# An antibody Fv against an apple pectinesterase inhibitor domain

The target is a pectinesterase inhibitor domain-containing protein from apple, Malus domestica. The site is a helical surface where small and polar side chains lie beside more hydrophobic ones.

Target sequence: MPRAIIRFQHTPPPPLQSDVRTARALNSCVELFQYAVDCFHNALAFMDQLGTPGTPSFHDQIWKTNVQLTAAGTNAQTCQESFDIVKDGPLKTEVSNRVDDLSKLAGNALSLLVKIG

Starting Fv: VH: QVQLPESGPRLVKPSETLSLTCSVSGESIISYDSYWTWIRQHPGKGLEWIGNIHVVARPEYSPSLKTRLTISIDTSKNQFYLRLNSATAADTAVYYCARLRVRVAGRTEPYYWIDVWGQGTTVTVSS VL: DIVMTQSPLSLPVTPGEPASISCRSSQSLVNSDGLNLLDWYLQKPGQSPQLLIYLASKRFSGVPDRFSGSGSGTYFTLKISRVEAEDVGVYYCMQTRQLPYTFGQGTKVEIK

In silico complex, binder last:
Amino acid sequence: MPRAIIRFQHTPPPPLQSDVRTARALNSCVELFQYAVDCFHNALAFMDQLGTPGTPSFHDQIWKTNVQLTAAGTNAQTCQESFDIVKDGPLKTEVSNRVDDLSKLAGNALSLLVKIG
Amino acid sequence: QVQLPESGPRLVKPSETLSLTCSVSGESIISYDSYWTWIRQHPGKGLEWIGNIHVVARPEYSPSLKTRLTISIDTSKNQFYLRLNSATAADTAVYYCARLRVRVAGRTEPYYWIDVWGQGTTVTVSS
Amino acid sequence: DIVMTQSPLSLPVTPGEPASISCRSSQSLVNSDGLNLLDWYLQKPGQSPQLLIYLASKRFSGVPDRFSGSGSGTYFTLKISRVEAEDVGVYYCMQTRQLPYTFGQGTKVEIK
Repeated sequence: MPRAIIRFQHTPPPPLQSDVRTARALNSCVELFQYAVDCFHNALAFMDQLGTPGTPSFHDQIWKTNVQLTAAGTNAQTCQESFDIVKDGPLKTEVSNRVDDLSKLAGNALSLLVKIG
Repeated sequence: QVQLPESGPRLVKPSETLSLTCSVSGESIISYDSYWTWIRQHPGKGLEWIGNIHVVARPEYSPSLKTRLTISIDTSKNQFYLRLNSATAADTAVYYCARLRVRVAGRTEPYYWIDVWGQGTTVTVSS
Repeated sequence: DIVMTQSPLSLPVTPGEPASISCRSSQSLVNSDGLNLLDWYLQKPGQSPQLLIYLASKRFSGVPDRFSGSGSGTYFTLKISRVEAEDVGVYYCMQTRQLPYTFGQGTKVEIK
């Protein structure tokens, strides 16, 4: 109770509500981005296990790799979209940069799959 | 800004092959989250999904057209194609290419929607 | 195949008036995650279709908030709270629950 009273005395309502929305966006984005990174590592593991080109198992591994790349890239993008309601600033910029990095890595990996296949 | 112009002959004789090209501009056709899609609209009727292709997957075809239908992709030209053999008057339609997006959010199954359509090209199958 | 049935097929409206379009599917469009795989498109006169609503209720980027989607399972509704002249055209529902993807027959919305 004392903390709530102190906070109302020293914190204007708009900045407090803005902080809550940013914290929720960040929490959601951290979960999505961690899963995106896990999916990307799974994709790399499948790529290390690729067999002989032209075999049925090779085509199956290419598709499994792409499923993980899709999950990686689109989970990263979903994290960025949760920040649409957050005002511009250093945190939003860092989130965008990390999402962009992972999206580029996923795209580059797909381009490699196209060349190998 | 992604655009999907369709091109190809506007008149096709019965029994011949209907062949169309979709040129993807504004992005690479090599996309982990896109299925490149053909849809047609018959005169005075609604929309019909024909099929789609992902750059590292086999194409998916409408069962009603599957025996006559080939969808293919050329990543070096950033284009994908429709071939429909043994054309009949029933194949007269406006043909659209489209981008079908795929999203996985968290641990969900993939889900899809079309977010970009080409301008459409009318193909008439007639003697 | 999943059959999509729209009602009404023709909907004359007065500007400023609300409008409602329904779409029924012959099978449930709910996936294993509880998502309804039903989209709404508008084809304005002389134009290609454009996305309005996906996942039954989510407005696509740039779509005015006078458009809303609702429903679940086999019955879905698109509502326009106040129709504007630019809203005329043919509205289509589409399912992506299973191949082949299928559209409703369309609902033509036009000014009285």

All structures and binding outcomes here are computed, not measured. Numbering is sequential along each chain; antibody residues and substitutions carry VH or VL, and unprefixed residues are the target's. Each variant is built on the incumbent, the best design so far.

Initially, CDR-H1 lies across T70, G73 and L110, CDR-H2 meets I62, W63 and N66, and CDR-H3 reaches from T70 to E81 and Y35.

## The heavy-chain loops around T70

Where VH V102I+A105G is made, predicted affinity is preserved. Isoleucine rests on T70 as valine did, while glycine gives up alanine's packing on T78. Neighboring contacts shift with no net benefit, and the starting design stays.

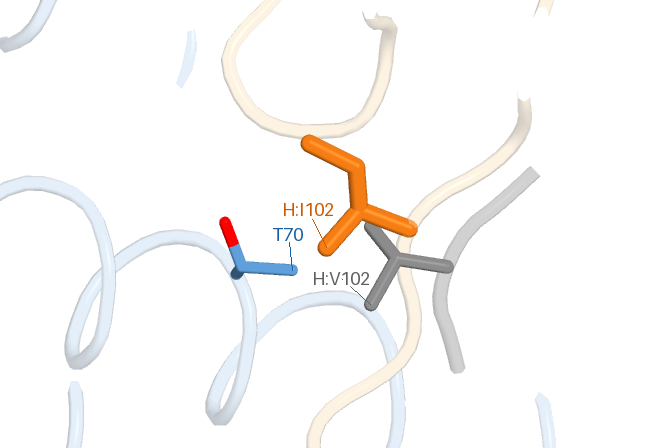
VH V102I beside target T70, with the old side chain gray, the new one orange and target residues blue. Throughout, dashed lines are the polar contacts of just the one model drawn; a bond that most other predictions lack is treated as absent in the text.

In terms of predicted binding, VH D33N+R107H is a large step backward. VH D33 only grazed T74, whereas VH R107 lay against target Y35. The shorter histidine might miss that ring, but without a reliable pose the cause stays open.

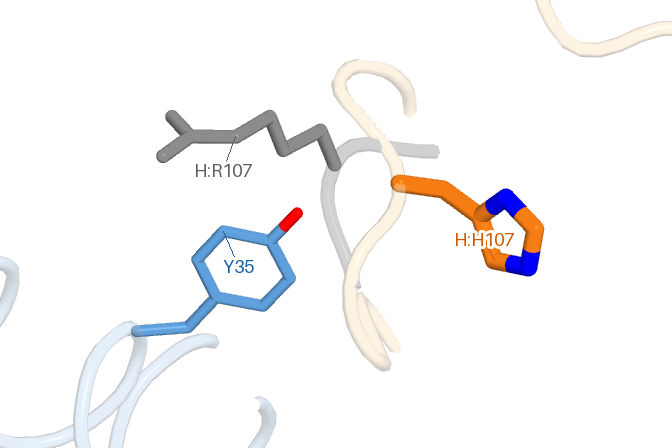
VH R107H near target Y35.

VH H54Y+V104Y is predicted to be beneficial and becomes the incumbent. VH 54 trades a hydrogen bond to N66 for packing on W63. VH Y104 keeps valine's A71 contact and backbone hydrogen bond to T74, and also covers T70. Broader aromatic contact plausibly helps, though either ring could be responsible.

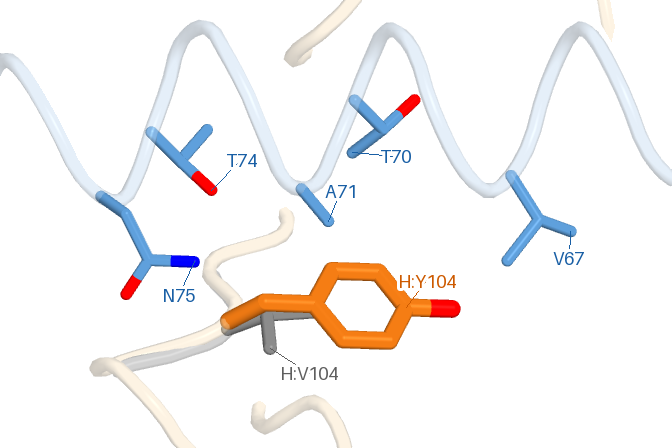
VH V104Y among target V67, T70, A71, T74 and N75.

## CDR-H1 and the surface around G73

With VH Y32F+T108F, predicted affinity falls sharply. Phenylalanine keeps most of tyrosine's packing but loses the G107 contact and the hydrogen bonds to Q77 and S103. VH 108 has no steady contact either way, while VH R58 leaves W63 and VH T75 leaves V114. The loss cannot be assigned to one substitution.

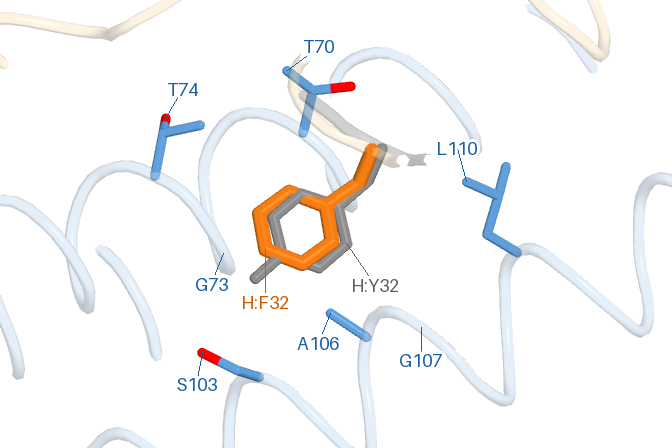
VH Y32F beside target T70, G73, S103 and A106.

For modelled binding, VH Y32G+D33V is far behind the incumbent. Valine gains packing on T74, but glycine removes the ring that covered G73, S103 and A106. Such small residues probably leave a hollow that needs a large side chain.

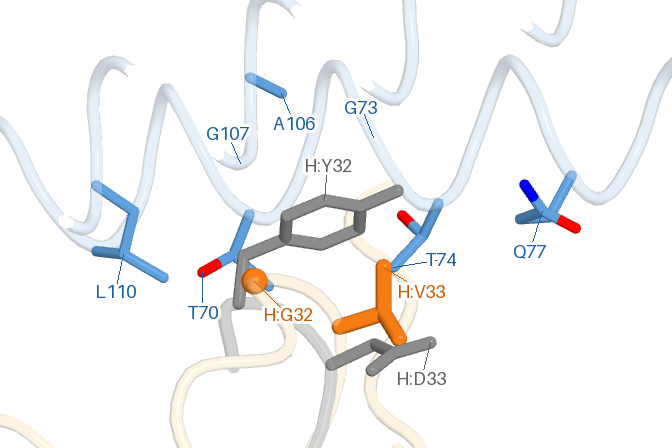
VH Y32G+D33V near target T70, G73, T74 and A106.

The predicted verdict on VH Y32F+Y35A is favorable, and it takes over. VH F32 holds the backbone hydrogen bond to T70 and packs from G73 to A106, including Q77, so the hydroxyl is dispensable here. VH Y35 scarcely reached T70, and alanine has no steady contact. Removing that bulk may let the loops settle, but the contacts do not explain the gain.

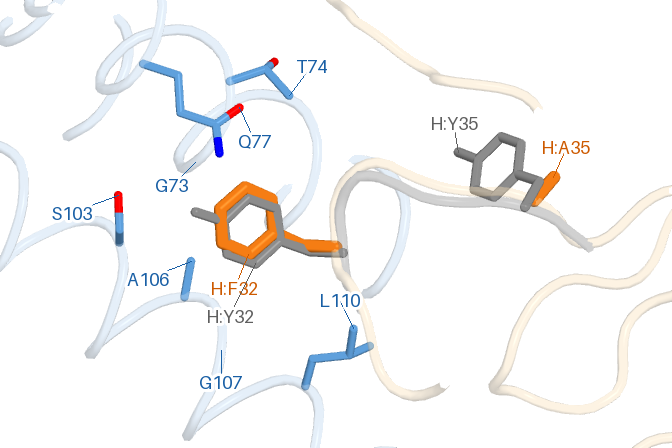
VH Y32F+Y35A with target G73, T74, Q77, S103 and A106.

## CDR-H3 along T74 and Q77

Where VH V55P+R103Y+T108F is made, predicted affinity climbs, and all three substitutions carry forward. VH Y103 packs on T74 and Q77, giving up arginine's hydrogen bond to Q77 and salt bridge with E81. VH P55 keeps L110, loses V114 and may stiffen CDR-H2. VH F108 still lacks steady contact. Both VH Y32F and VH T108F, unfavorable together earlier, now sit in the incumbent, so context evidently matters.

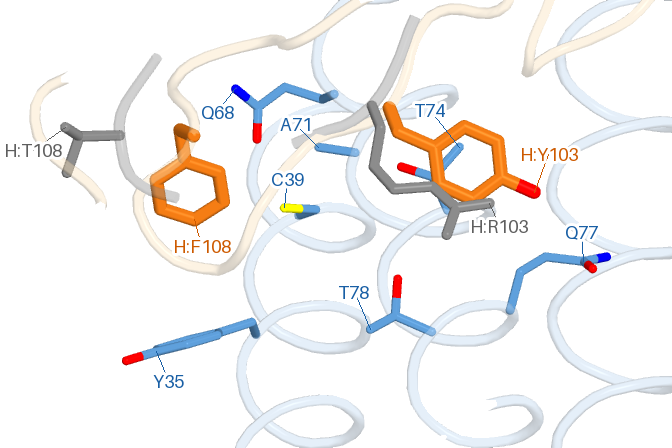
VH R103Y+T108F near target Y35, A71, T74 and Q77.

In predicted binding, VH Y103R+G106R is neither a gain nor a loss. VH R103 recovers the E81 salt bridge and hydrogen-bonds to T74 and T78. VH R106 exchanges glycine's backbone hydrogen bond to N75 for a salt bridge with E31. The cost of desolvating these charges may cancel their benefit, and the incumbent stays.

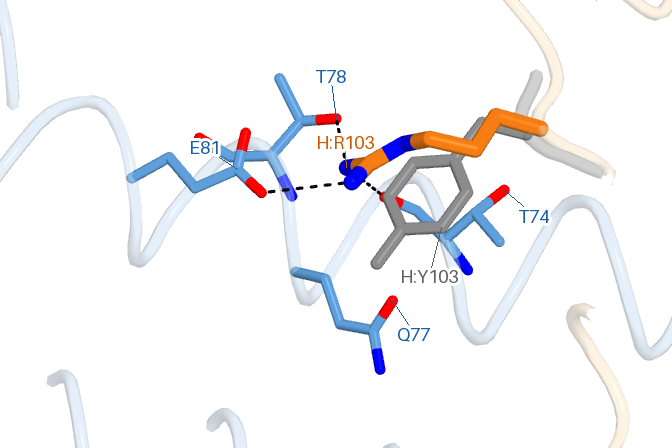
VH Y103R with target T74, Q77, T78 and E81.

VH Y54H+Y103P+Y104D is predicted to be strongly detrimental, and yields no trustworthy complex. It removes the tyrosines that covered W63 and the stretch from V67 to Q77. Proline also constrains the backbone, and aspartate probably suits the nonpolar V67 and A71 poorly.

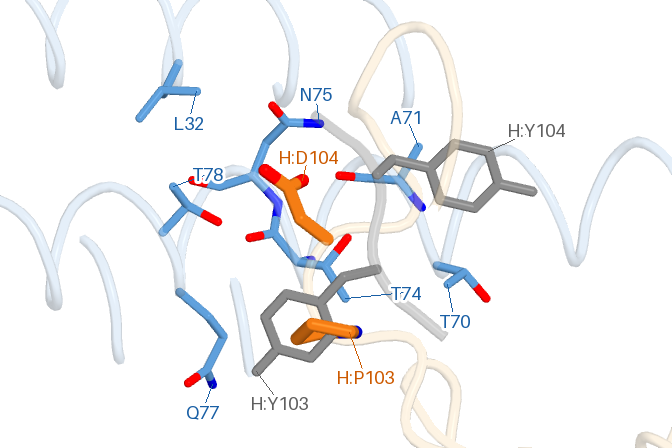
VH Y104D+Y103P laid onto the incumbent's pose, near target T70, A71, T74 and Q77.

## From W63 and L110 to the center of the site

With VH I30V+Y54F, predicted affinity holds level. Valine still reaches L110 and V114, and phenylalanine still lies on W63, suggesting that neither the extra methyl nor the hydroxyl contributes much. Neither substitution is kept.

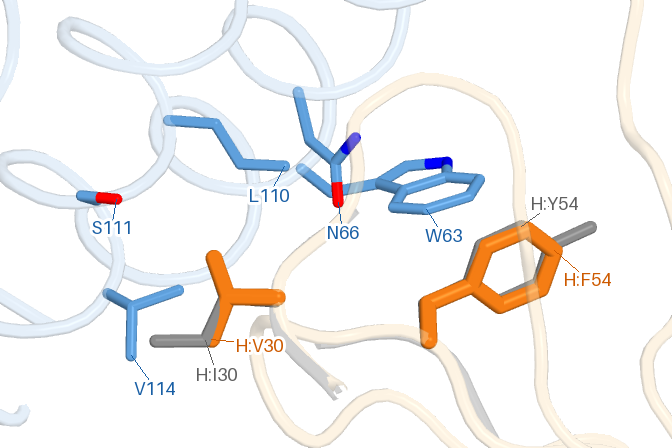
VH I30V+Y54F with target W63, L110 and V114.

VH F32G+VL K58T is a major setback in predicted binding, with no dependable pose. VL K58 had no steady target contact, so suspicion falls on losing the ring over G73 and A106, as in the earlier glycine variant.

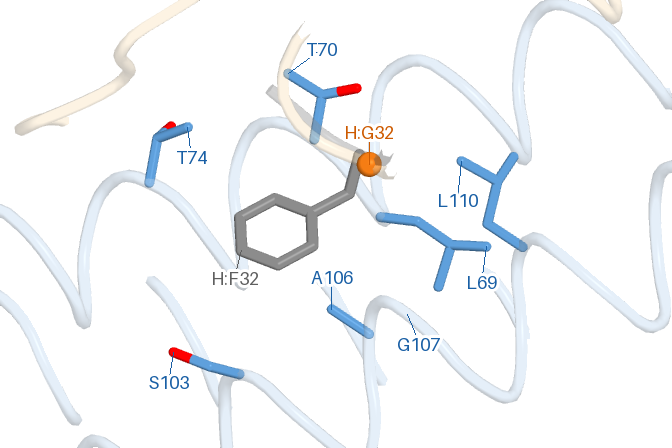
VH F32G laid onto the incumbent's pose, near target T70, T74, S103 and A106.

VH V56I+V102I+G106R comes out as inconsequential in the prediction. VH I56 adds W63 to valine's contacts with I62, N66 and L113, and VH I102 stays on T70. VH R106 only brushes N75, losing glycine's hydrogen bond and this time forming no salt bridge. The incumbent stands.

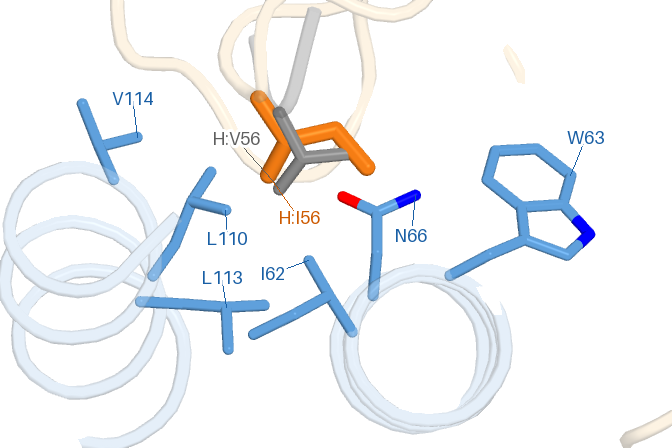
VH V56I among target I62, W63, N66 and L113.

Where VH S31G+Y54V+Y103L is made, predicted affinity drops. VH 31 remains marginal to L110, but valine hardly reaches W63, leucine keeps T74 without Q77, and VH P55 leaves L110. The smaller aliphatic side chains seem to cover too little surface.

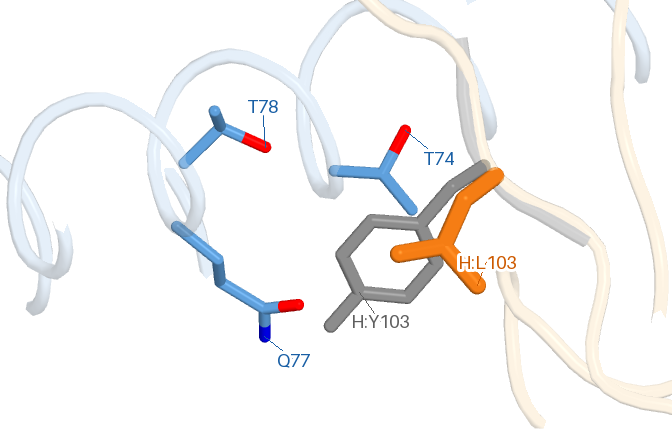
VH Y103L beside target T74, Q77 and T78.

## CDR-H3 from A71 toward Y35

In terms of predicted binding, VH V102P+G106D falls far short of the incumbent. Proline still touches T70, but aspartate loses the N75 hydrogen bond and only skims target Y35. VH Y103 leaves T74 and Q77, and VH P55 leaves L110. Proline may distort the loop, or nearby E31 may repel the aspartate.

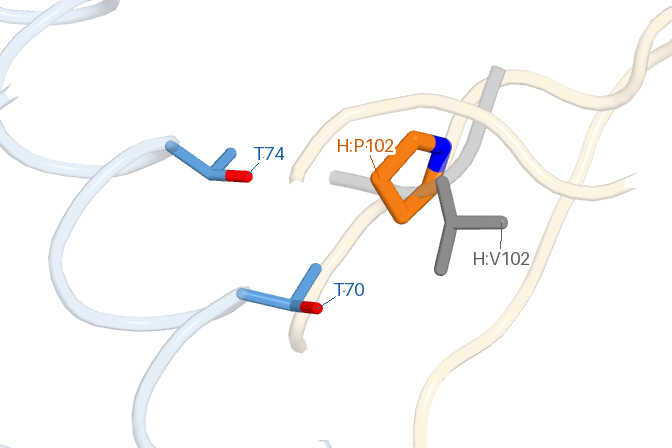
VH V102P with target T70 and T74.

The computed verdict on VH S31L+G106L+F108M is neutral. VH L31 still only grazes L110. VH L106 swaps the N75 bond for packing on E31, L32 and target Y35, plus a backbone hydrogen bond to that tyrosine. VH M108 newly reaches the same ring and A71. These added contacts bring no net advantage, and the incumbent remains.

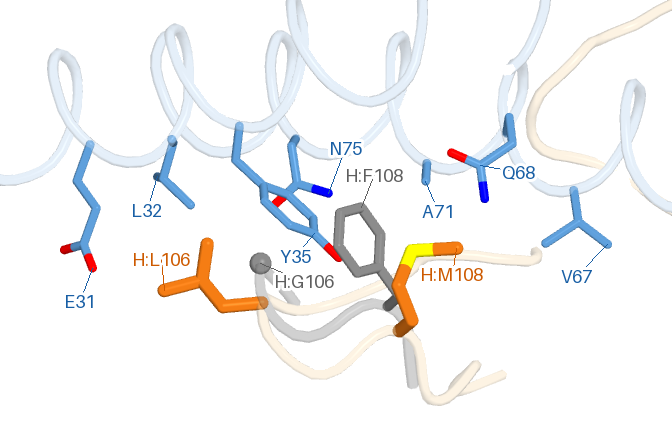
VH G106L+F108M with target E31, L32, Y35 and A71.

With VH Y103D+Y104R+A105G, predicted affinity plunges and no convincing pose emerges. VH A105 had no steady contact, so the likelier cause is replacing both rings with charges over the uncharged stretch from V67 to Q77. Arginine was tolerated at VH 103, but aspartate would bring like charge toward E81.

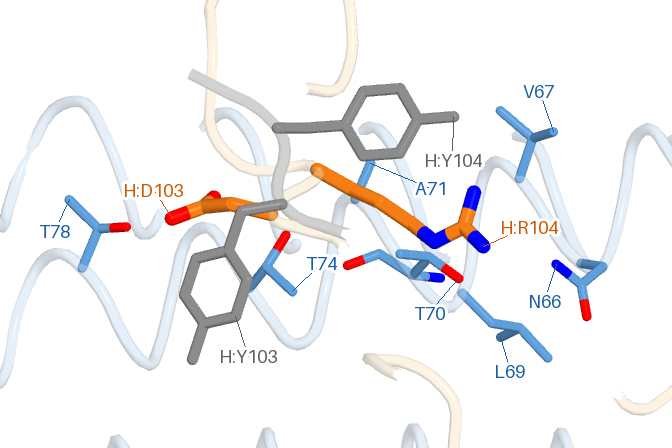
VH Y104R+Y103D laid onto the incumbent's pose, near target V67, T70, A71 and T74.

VH P55Y+R58M+Y104A is a long step backward in predicted binding, again without a reliable complex. It alters the contacts of VH P55 with L110 and VH R58 with W63, and removes the ring spanning V67, T70 and A71. Alanine cannot cover that surface, though the CDR-H2 substitutions may share the blame.

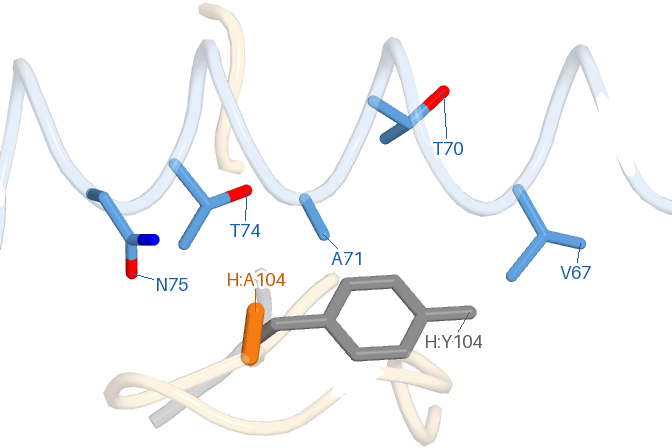
VH Y104A beside target V67, T70, A71 and T74.

## The interface as a whole

The best design carries VH Y32F+Y35A+H54Y+V55P+R103Y+V104Y+T108F, with VL unchanged. Its interface is confidently modelled, and it is predicted to bind far better than the starting Fv.

Final Fv: VH: QVQLPESGPRLVKPSETLSLTCSVSGESIISFDSAWTWIRQHPGKGLEWIGNIYPVARPEYSPSLKTRLTISIDTSKNQFYLRLNSATAADTAVYYCARLRVYYAGRFEPYYWIDVWGQGTTVTVSS VL: DIVMTQSPLSLPVTPGEPASISCRSSQSLVNSDGLNLLDWYLQKPGQSPQLLIYLASKRFSGVPDRFSGSGSGTYFTLKISRVEAEDVGVYYCMQTRQLPYTFGQGTKVEIK

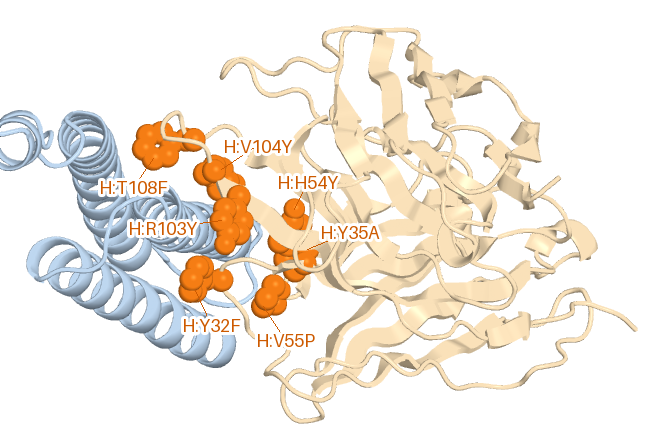
The final complex, with the target pale blue, the binder pale orange and side chains that differ from the start as orange spheres.

The predictions favor broad rings against this helical surface: VH F32 over G73 and A106, tyrosine or phenylalanine at VH 54 against W63, and VH Y104 across V67, T70 and A71. Backbone hydrogen bonds from VH 32 to T70 and VH 104 to T74 accompany that packing. VH 103 suits a side chain with reach, either tyrosine toward Q77 or arginine toward E81.

Modest nonpolar residues complete the interface: valine or isoleucine at VH 30, 56 and 102, and proline at VH 55. Extra salt bridges or packing toward E31 and target Y35 offer no predicted gain. The predictions argue against glycine at VH 32, small or charged residues at VH 104, proline at VH 102 or 103, and aspartate at VH 103 or 106, although each was tried only alongside other substitutions.